How can one small binding surface cover exposed hydrocarbon while also satisfying the carboxylates beside it? That was the problem posed by a site on the DjlA N-terminal domain-containing co-chaperone protein from Robiginitomaculum sp., where helical leucines and isoleucines lay among acidic residues and polar loops.

Target sequence: MTNTRADTLIEDYGKFTPMSMNEAGALAHRVFADGAASREEAEILLGACSLFDESDLGWRHVVSQEIQRHVLDDGQMRAGAEDWLIATLASLQTPQSISLDLVQGVMLAADNATAKLGQIGLRSALSCMKAVANDAQALSAQTG

Starting nanobody: EVQLVESGGGLVQAGGSLRLSCVASGIIDDLLTLAWYRQPPGNERDWVATIFRKYTKYADSVKGRFTVSRDNAKNTLYLQMNSLEPEDTATYYCWDFKNDIWGQGTLVTVSS

Co-folded model of the target and the binder:
């Protein structure tokens, strides 16, 4: 198993989690200073979402930032990147809150994203809304 | 579709060791997150351990005693359980995080 910059980021983030979004972004910028994550590294970062809590805003920020850098070149989706991202986010390994962060970030930054990616974002948003509703109902039952 | 089959459960005395196996019908690789859960009698399933690449996580109750590993060539996830306690008695399940698929479970009974 080859140690990548993605592994460095996972290990360094893990020592100090949770970080603020600013601290996490600075760490990722340093680790990837010589260029955006490769496809392999992007996949490793996405899979590592299983190692951190969904409430870890620093990790969510890092993943969104570095995946955006991977899929976009100056506001343009790189060739094949949208289909890759859609297929990758269909996996249950990426929590829906993180999928929503990624899709929203890419859709806002890209000139040429398509409705297919938007459909993934809608599904993620609906899933996140169901989770919030369930939590609110559970909390109400505890206090009622 | 991937199917998961656990084995290796049985009766063991407290302080003993046991290794559980989970064989997948599909390919397991380093990008797949796999986990062990357990369900004590009359209780809900509890998370035990997770593995992604070289990274592992453990529930506090099993840290230092249990080790999760995998052999991708054999499509097999392992749980090495040492220093077993009666509280470890449960049906143990493996879980494929990507596909949200559970195995059938293997029963571990730890006698005092």
């Amino acid at each position: 198993m080859t140690n990548t910059r993605a592994d460095t980021l996972i290990e360094d983030y893990g020592k100090f989690t949770p970080m603020s979004m600013n601290e996490a972004g600075a760490l990722a910028h340093r680790v990837f200073a010589d260029g955006a994550a490769s496809r392999e590294e992007a996949e490793i970062l996405l899979g590592a979402c299983s190692l951190f809590d969904e409430s870890d805003l620093g990790w969510r920020h890092v993943v969104s930032q570095e995946i955006q850098r991977h899929v976009l070149d100056d506001g343009q989706m790189r060739a094949g990147a949208e289909d890759w991202l859609i297929a990758t986010l269909a996996s249950l390994q990426t929590p829906q809150s993180i999928s929503l962060d990624l899709v929203q970030g890419v859709m806002l930054a890209a000139d040429n994203a398509t409705a297919k990616l938007g459909q993934i974002g809608l599904r993620s948003a609906l899933s996140c809304m169901k989770a919030v509703a369930n939590d609110a109902q559970a909390l109400s039952a505890q206090t009622g | 579709e991937v199917q998961l089959v656990e084995s290796g459960g049985g009766l063991v005395q407290a302080g003993g060791s046991l290794r559980l196996s989970c064989v997948a019908s599909g390919i397991i690789d380093d990008l797949l997150t796999l986990a062990w859960y357990r369900q004590p009698p009359g209780n809900e399933r509890d998370w035990v351990a997770t593995i992604f690449r070289k990274y592992t996580k453990y529930a506090d109750s099993v840290k230092g005693r249990f080790t999760v590993s995998r052999d991708n060539a054999k499509n097999t996830l392992y749980l090495q359980m040492n220093s077993l306690e009666p509280e470890d008695t449960a049906t143990y399940y493996c879980w494929d995080f990507k596909n949200d698929i559970w195995g059938q479970g293997t029963l571990v009974t730890v006698s005092s």

All structures and outcomes here were computed, so changes in binding are predictions rather than measurements. Numbering runs sequentially along each chain, without an antibody scheme. Each mutant was made from, and compared with, the parent sequence, the best nanobody so far.

## Mutant 1: three charges

With D30G+K54A+K57A, the modelled interface deteriorated sharply, and no reliable complex emerged. In the parent sequence, Asp30 and Lys54 had touched the target's Met1, Lys54 had also bonded to Asn3 and Glu11, and Lys57 had lain against Leu51, hydrogen-bonding to its backbone. Glycine and alanine offered neither the reach nor the charge, although the three losses could not be separated.

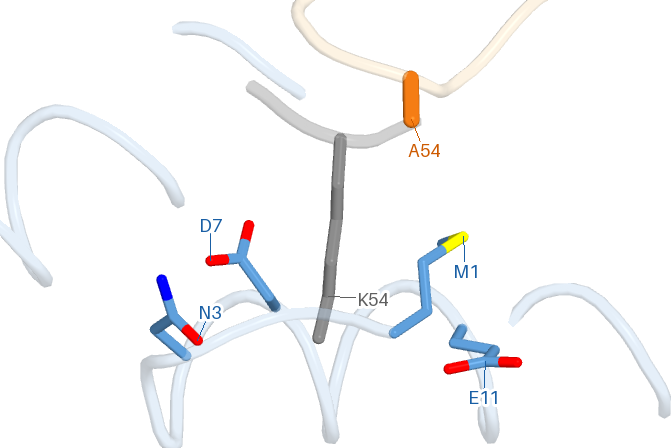
K54A near target Met1, Asn3, Asp7 and Glu11, with the old side chain gray, the new one orange and target residues blue. These views use one predicted model apiece and draw its polar contacts as dashes; a bond that most other predictions lack is treated as absent in the text.

## Mutant 2: the middle of CDR2

F52P+R53Q+Y55W also brought a large deterioration, leaving the binding geometry uncertain. The binder's Phe52 had covered target Ile44, Gly47, Ala48 and Leu51, Arg53 had formed a salt bridge with Asp7, and Tyr55 had rested on Ile10, Glu11 and Leu51. Losing a ring, removing a charge or enlarging the other ring could each have disturbed this fit.

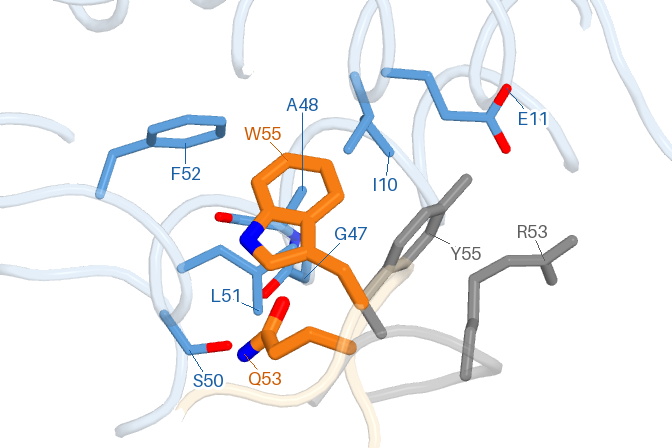
Y55W and R53Q, overlaid on the earlier pose, near target Ile10, Glu11 and Leu51.

## Mutant 3: two rings and a leucine

The modelled interface deteriorated severely under L32I+F52S+Y55R, with no dependable pose. The binder's Leu32 had only grazed target Gln93, but its Phe52 and Tyr55 had both covered Leu51. Small, polar serine and charged arginine were probably poor covers for that hydrocarbon.

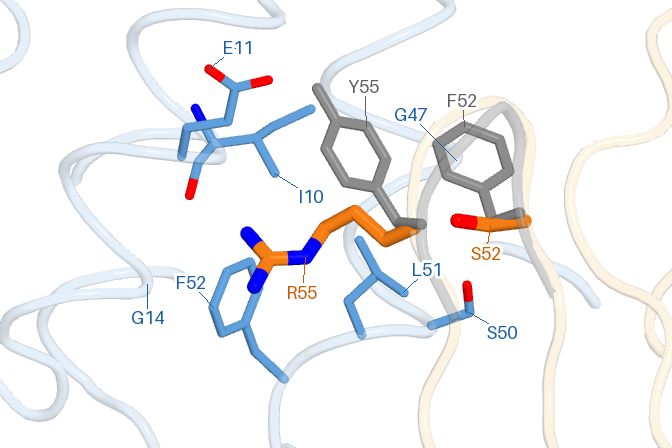
F52S and Y55R, overlaid on the earlier pose, near target Ile10, Glu11, Gly47 and Leu51.

## Mutant 4: CDR1 and CDR3

T33I+F97G improved the modelled interface and became the parent sequence. Thr33 had hydrogen-bonded to target Ser50 and Gln93; isoleucine instead packed against both and against Gly47, whose lack of a side chain leaves room for a neighbour's. Gly97 gave up the phenyl ring's contacts with target Leu92 and Gln93 but formed a backbone-to-backbone hydrogen bond with Gln93. Either change might have outweighed the binder's lost Leu31 contact with target Ile44.

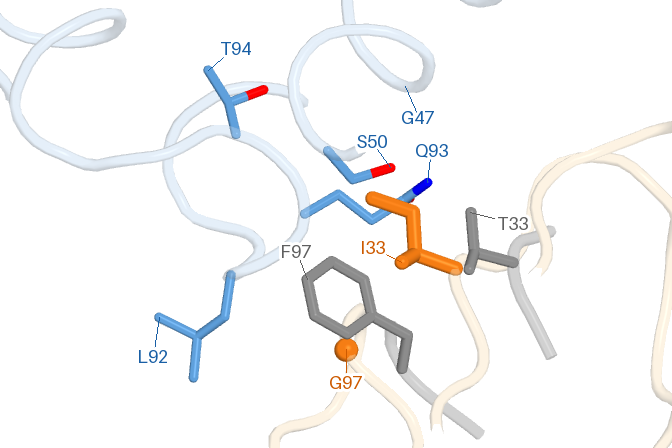
T33I and F97G near target Gly47, Ser50, Leu92 and Gln93.

## Mutant 5: two leucines and a hydroxyl

L31N+L32Q+Y55F was carried forward after the modelled interface improved again. Binder positions 31 and 32 made little or no contact before or after. Phe55 lost tyrosine's hydrogen bonds to target Asp7 and Glu11, yet packed against both, along with Ile10 and Leu51, suggesting that the ring mattered more than its hydroxyl. The binder's Trp95 and Asp100 also gained contact with target Gln93, so the credit remained unassigned.

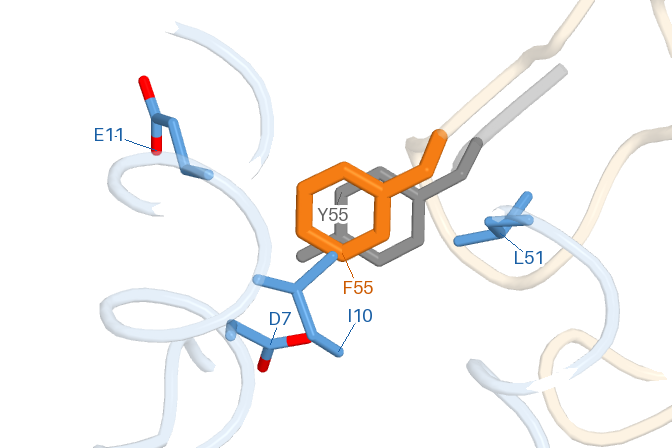
Y55F near target Asp7, Ile10, Glu11 and Leu51.

## Mutant 6: relocating a ring

Under F55A+K57F, the modelled interface deteriorated markedly and the binder shifted. Ala55 scarcely reached target Ile10 and Glu11. Phe57 kept lysine's contact with Leu51 and added Gly14, but apparently could not substitute for the ring at 55. The binder's Ile33 also left target Gly47, and Arg53 left Met1 and Thr2.

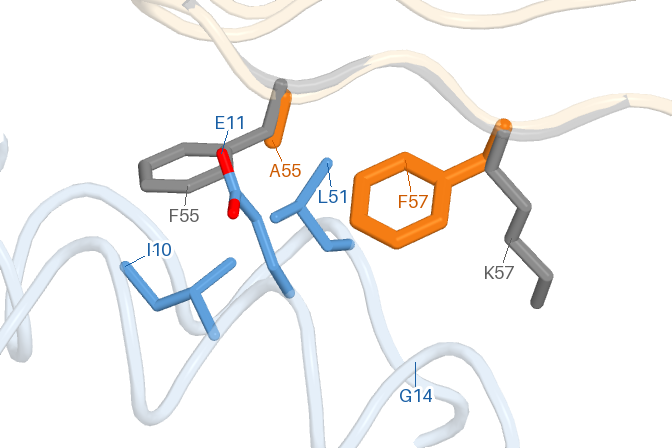
K57F and F55A, with the old binder overlaid on the new pose, near target Ile10, Glu11, Gly14 and Leu51.

## Mutant 7: a shift in charge

R53N+G97D caused a steep deterioration, and the complex could not be modelled with confidence. Arg53 had touched target Met1 and Ile44 while bonding to Asp7 and the Thr2 backbone, a span beyond short, neutral asparagine. Asp97 may also have disturbed glycine's backbone bond to target Gln93.

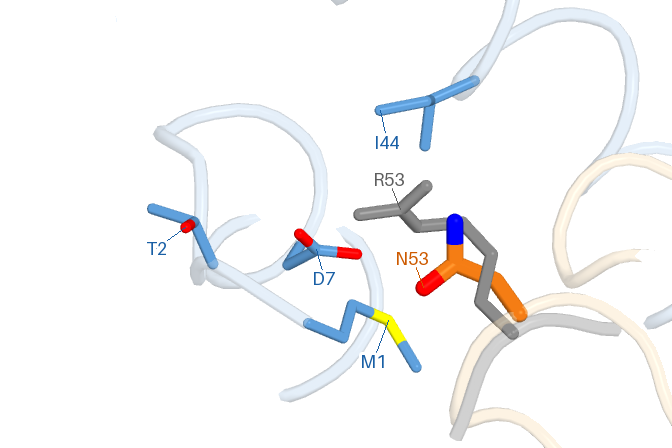
R53N, overlaid on the earlier pose, near target Met1, Thr2, Asp7 and Ile44.

## Mutant 8: leucine at two sites

The modelled interface deteriorated with I33L+F55L. Of isoleucine's target partners, Gly47, Ser50 and Leu92, Leu33 kept only Ser50. Leu55 retained Ile10 and Leu51 and reached the target's Phe52, but left Asp7 and Glu11, while neighbouring Lys54 lost its bonds to Asn3 and Glu11. Both replacements were hydrophobic, so shape probably mattered.

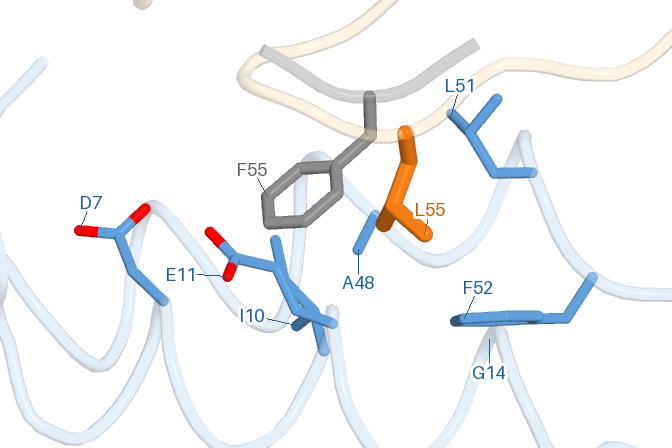
F55L near target Asp7, Ile10, Glu11, Leu51 and Phe52.

## Mutant 9: arginine and tryptophan

For R53K+W95G, the deterioration of the modelled interface was large. Lys53 kept the positive charge but touched only target Ile44, losing Met1, Thr2 and the Asp7 salt bridge. Arginine's longer reach and forked guanidinium group may have been needed. However, Gly95 simultaneously lost tryptophan's packing against target Gln93, which could also have contributed.

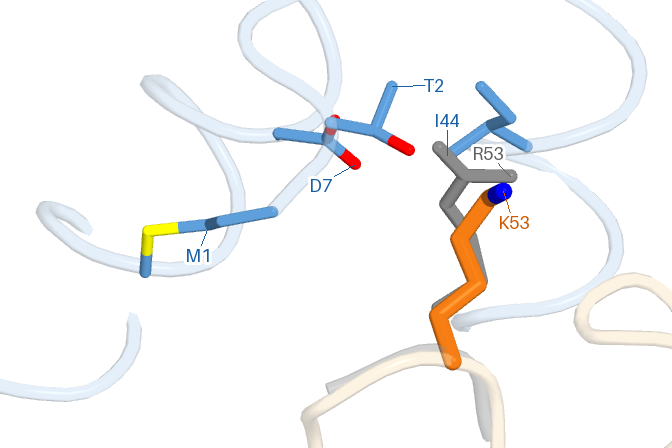
R53K near target Met1, Thr2, Asp7 and Ile44.

## Mutant 10: neighbours in CDR3

G97A+K98H improved the modelled interface, giving a new parent sequence. Ala97 preserved the backbone hydrogen bond to target Gln93 and added packing against it. His98, like the lysine before it, only brushed the Ser91 region of the target. The added methyl group was a plausible explanation, though it was never tested alone.

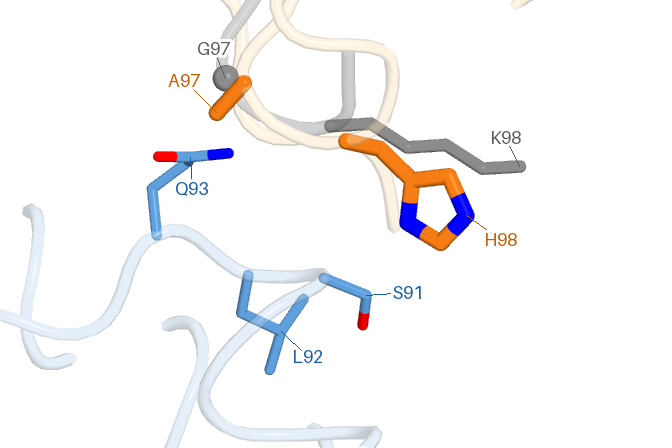
G97A and K98H near target Ser91, Leu92 and Gln93.

## Mutant 11: one ring out, another in

With F55K+A97Y, the modelled interface deteriorated greatly and no trustworthy pose remained. Lysine might have complemented target Asp7 and Glu11, but lacked the flat face that had covered Ile10 and Leu51. Tyrosine may also have crowded the binder's close backbone approach to target Gln93.

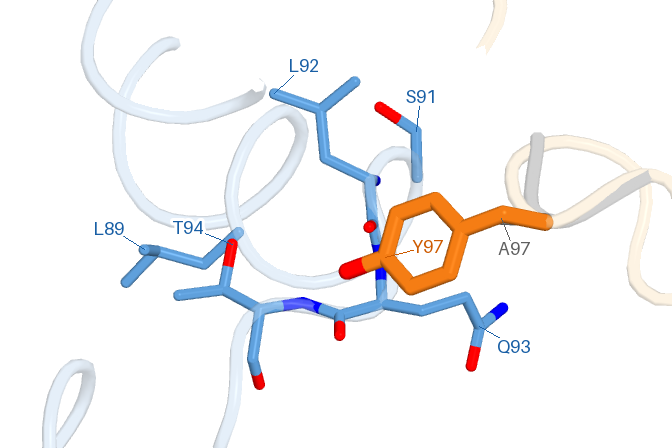
A97Y, overlaid on the earlier pose, near target Ser91, Leu92, Gln93 and Thr94.

## Mutant 12: guanidinium and hydroxyl

K57R+A97S left the modelled interface essentially unchanged, and the parent sequence was retained. Arg57 kept lysine's contact with target Leu51, adding a salt bridge to Asp53 and hydrogen bonds to the target backbone at Ser50 and Phe52. Ser97 kept the bond to target Gln93 but lost the packing. The effects may have cancelled, or the new polar contacts may have gained little over bonds to water.

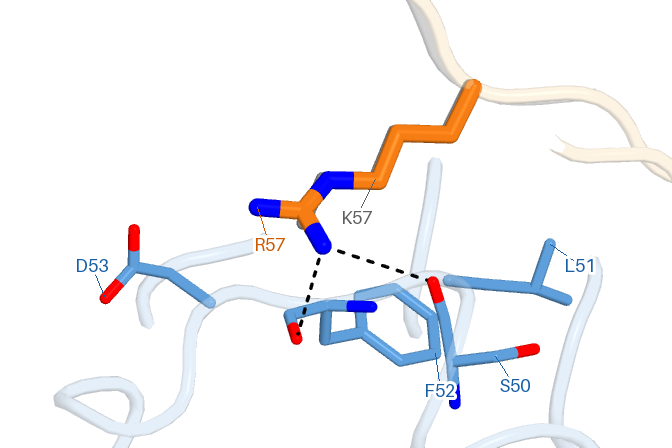
K57R near target Ser50, Leu51, Phe52 and Asp53.

## Mutant 13: polar replacements in CDR2

F52H+K57N made the modelled interface deteriorate drastically, and the binder moved. His52 exchanged target Gly47, Ala48 and Leu51 for Glu43 and Leu92, keeping only Ile44. Asn57 left Leu51 to hydrogen-bond with the target backbone at Leu92 and Gln93. These new contacts apparently did not repay the lost nonpolar packing.

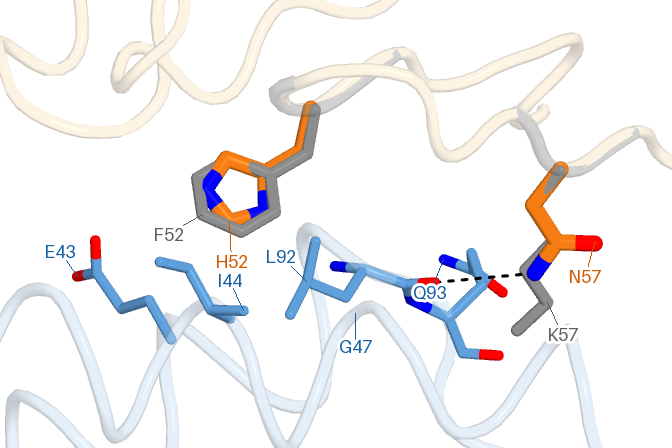
F52H and K57N, with the old binder overlaid on the new pose, near target Glu43, Ile44, Leu92 and Gln93.

## Mutant 14: tyrosine and arginine

The modelled interface deteriorated under F52Y+K57R. Tyr52 preserved phenylalanine's packing and added a hydrogen bond to the target's Ile44 backbone, while Arg57 again reached target Asp53. The contacts did not explain the decline. Since K57R had appeared in a neutral mutant, the cost of burying the tyrosine hydroxyl was one possible cause.

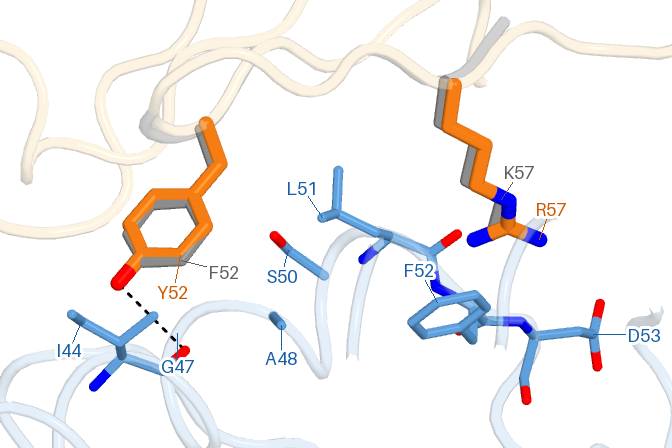
F52Y and K57R near target Ile44, Gly47, Leu51 and Asp53.

## Mutant 15: three CDR2 positions

R53Y+F55P+K57R produced a major deterioration, with no credible modelled complex. Tyr53 could not reproduce the salt bridge to target Asp7, and Pro55 removed the ring from Ile10 and Leu51 while constraining the loop. Arg57 evidently could not compensate.

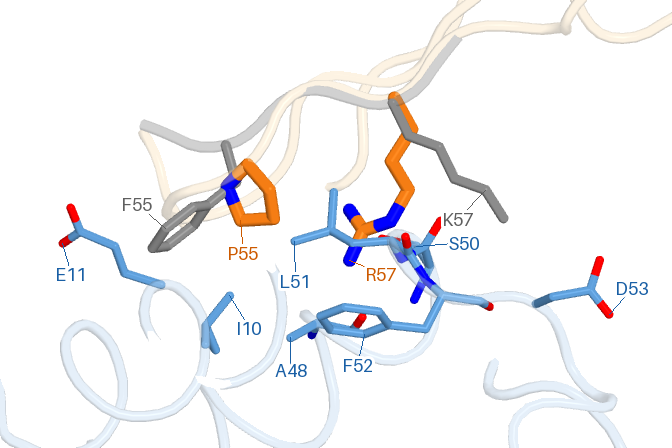
K57R and F55P, overlaid on the earlier pose, near target Ile10, Glu11, Leu51 and Asp53.

## What the site favored

Mutant 10 was the best overall. It differed from the start by L31N+L32Q+T33I+Y55F+F97A+K98H, and its modelled interface was greatly improved and confidently predicted.

Final nanobody: EVQLVESGGGLVQAGGSLRLSCVASGIIDDNQILAWYRQPPGNERDWVATIFRKFTKYADSVKGRFTVSRDNAKNTLYLQMNSLEPEDTATYYCWDAHNDIWGQGTLVTVSS

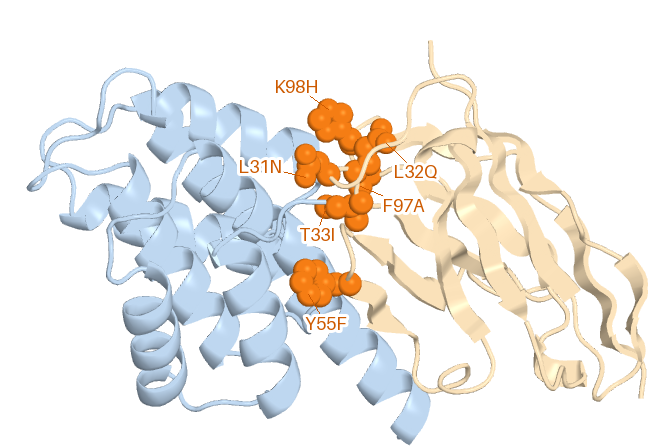
The final complex, with the target pale blue, the binder pale orange and side chains differing from the start as orange spheres.

The predictions favored phenylalanine at binder positions 52 and 55, the first covering target Ile44, Gly47, Ala48 and Leu51, the second Ile10 and Leu51. Alongside these rings, Arg53 and Lys54 met target Asp7 and Glu11, and a long basic side chain at 57 lay against Leu51. Isoleucine at 33 fitted over target Gly47, Ser50 and Leu92, while Trp95 and a small residue at 97, alanine in the best design, engaged Gln93.

Although mutations were always tested in groups, the predictions argued against shrinking either phenyl ring or making it polar, replacing Arg53 even with lysine, and placing bulk or negative charge at 97. They favored closely fitted nonpolar packing flanked by complementary charges, and did not reliably reward extra hydrogen bonds.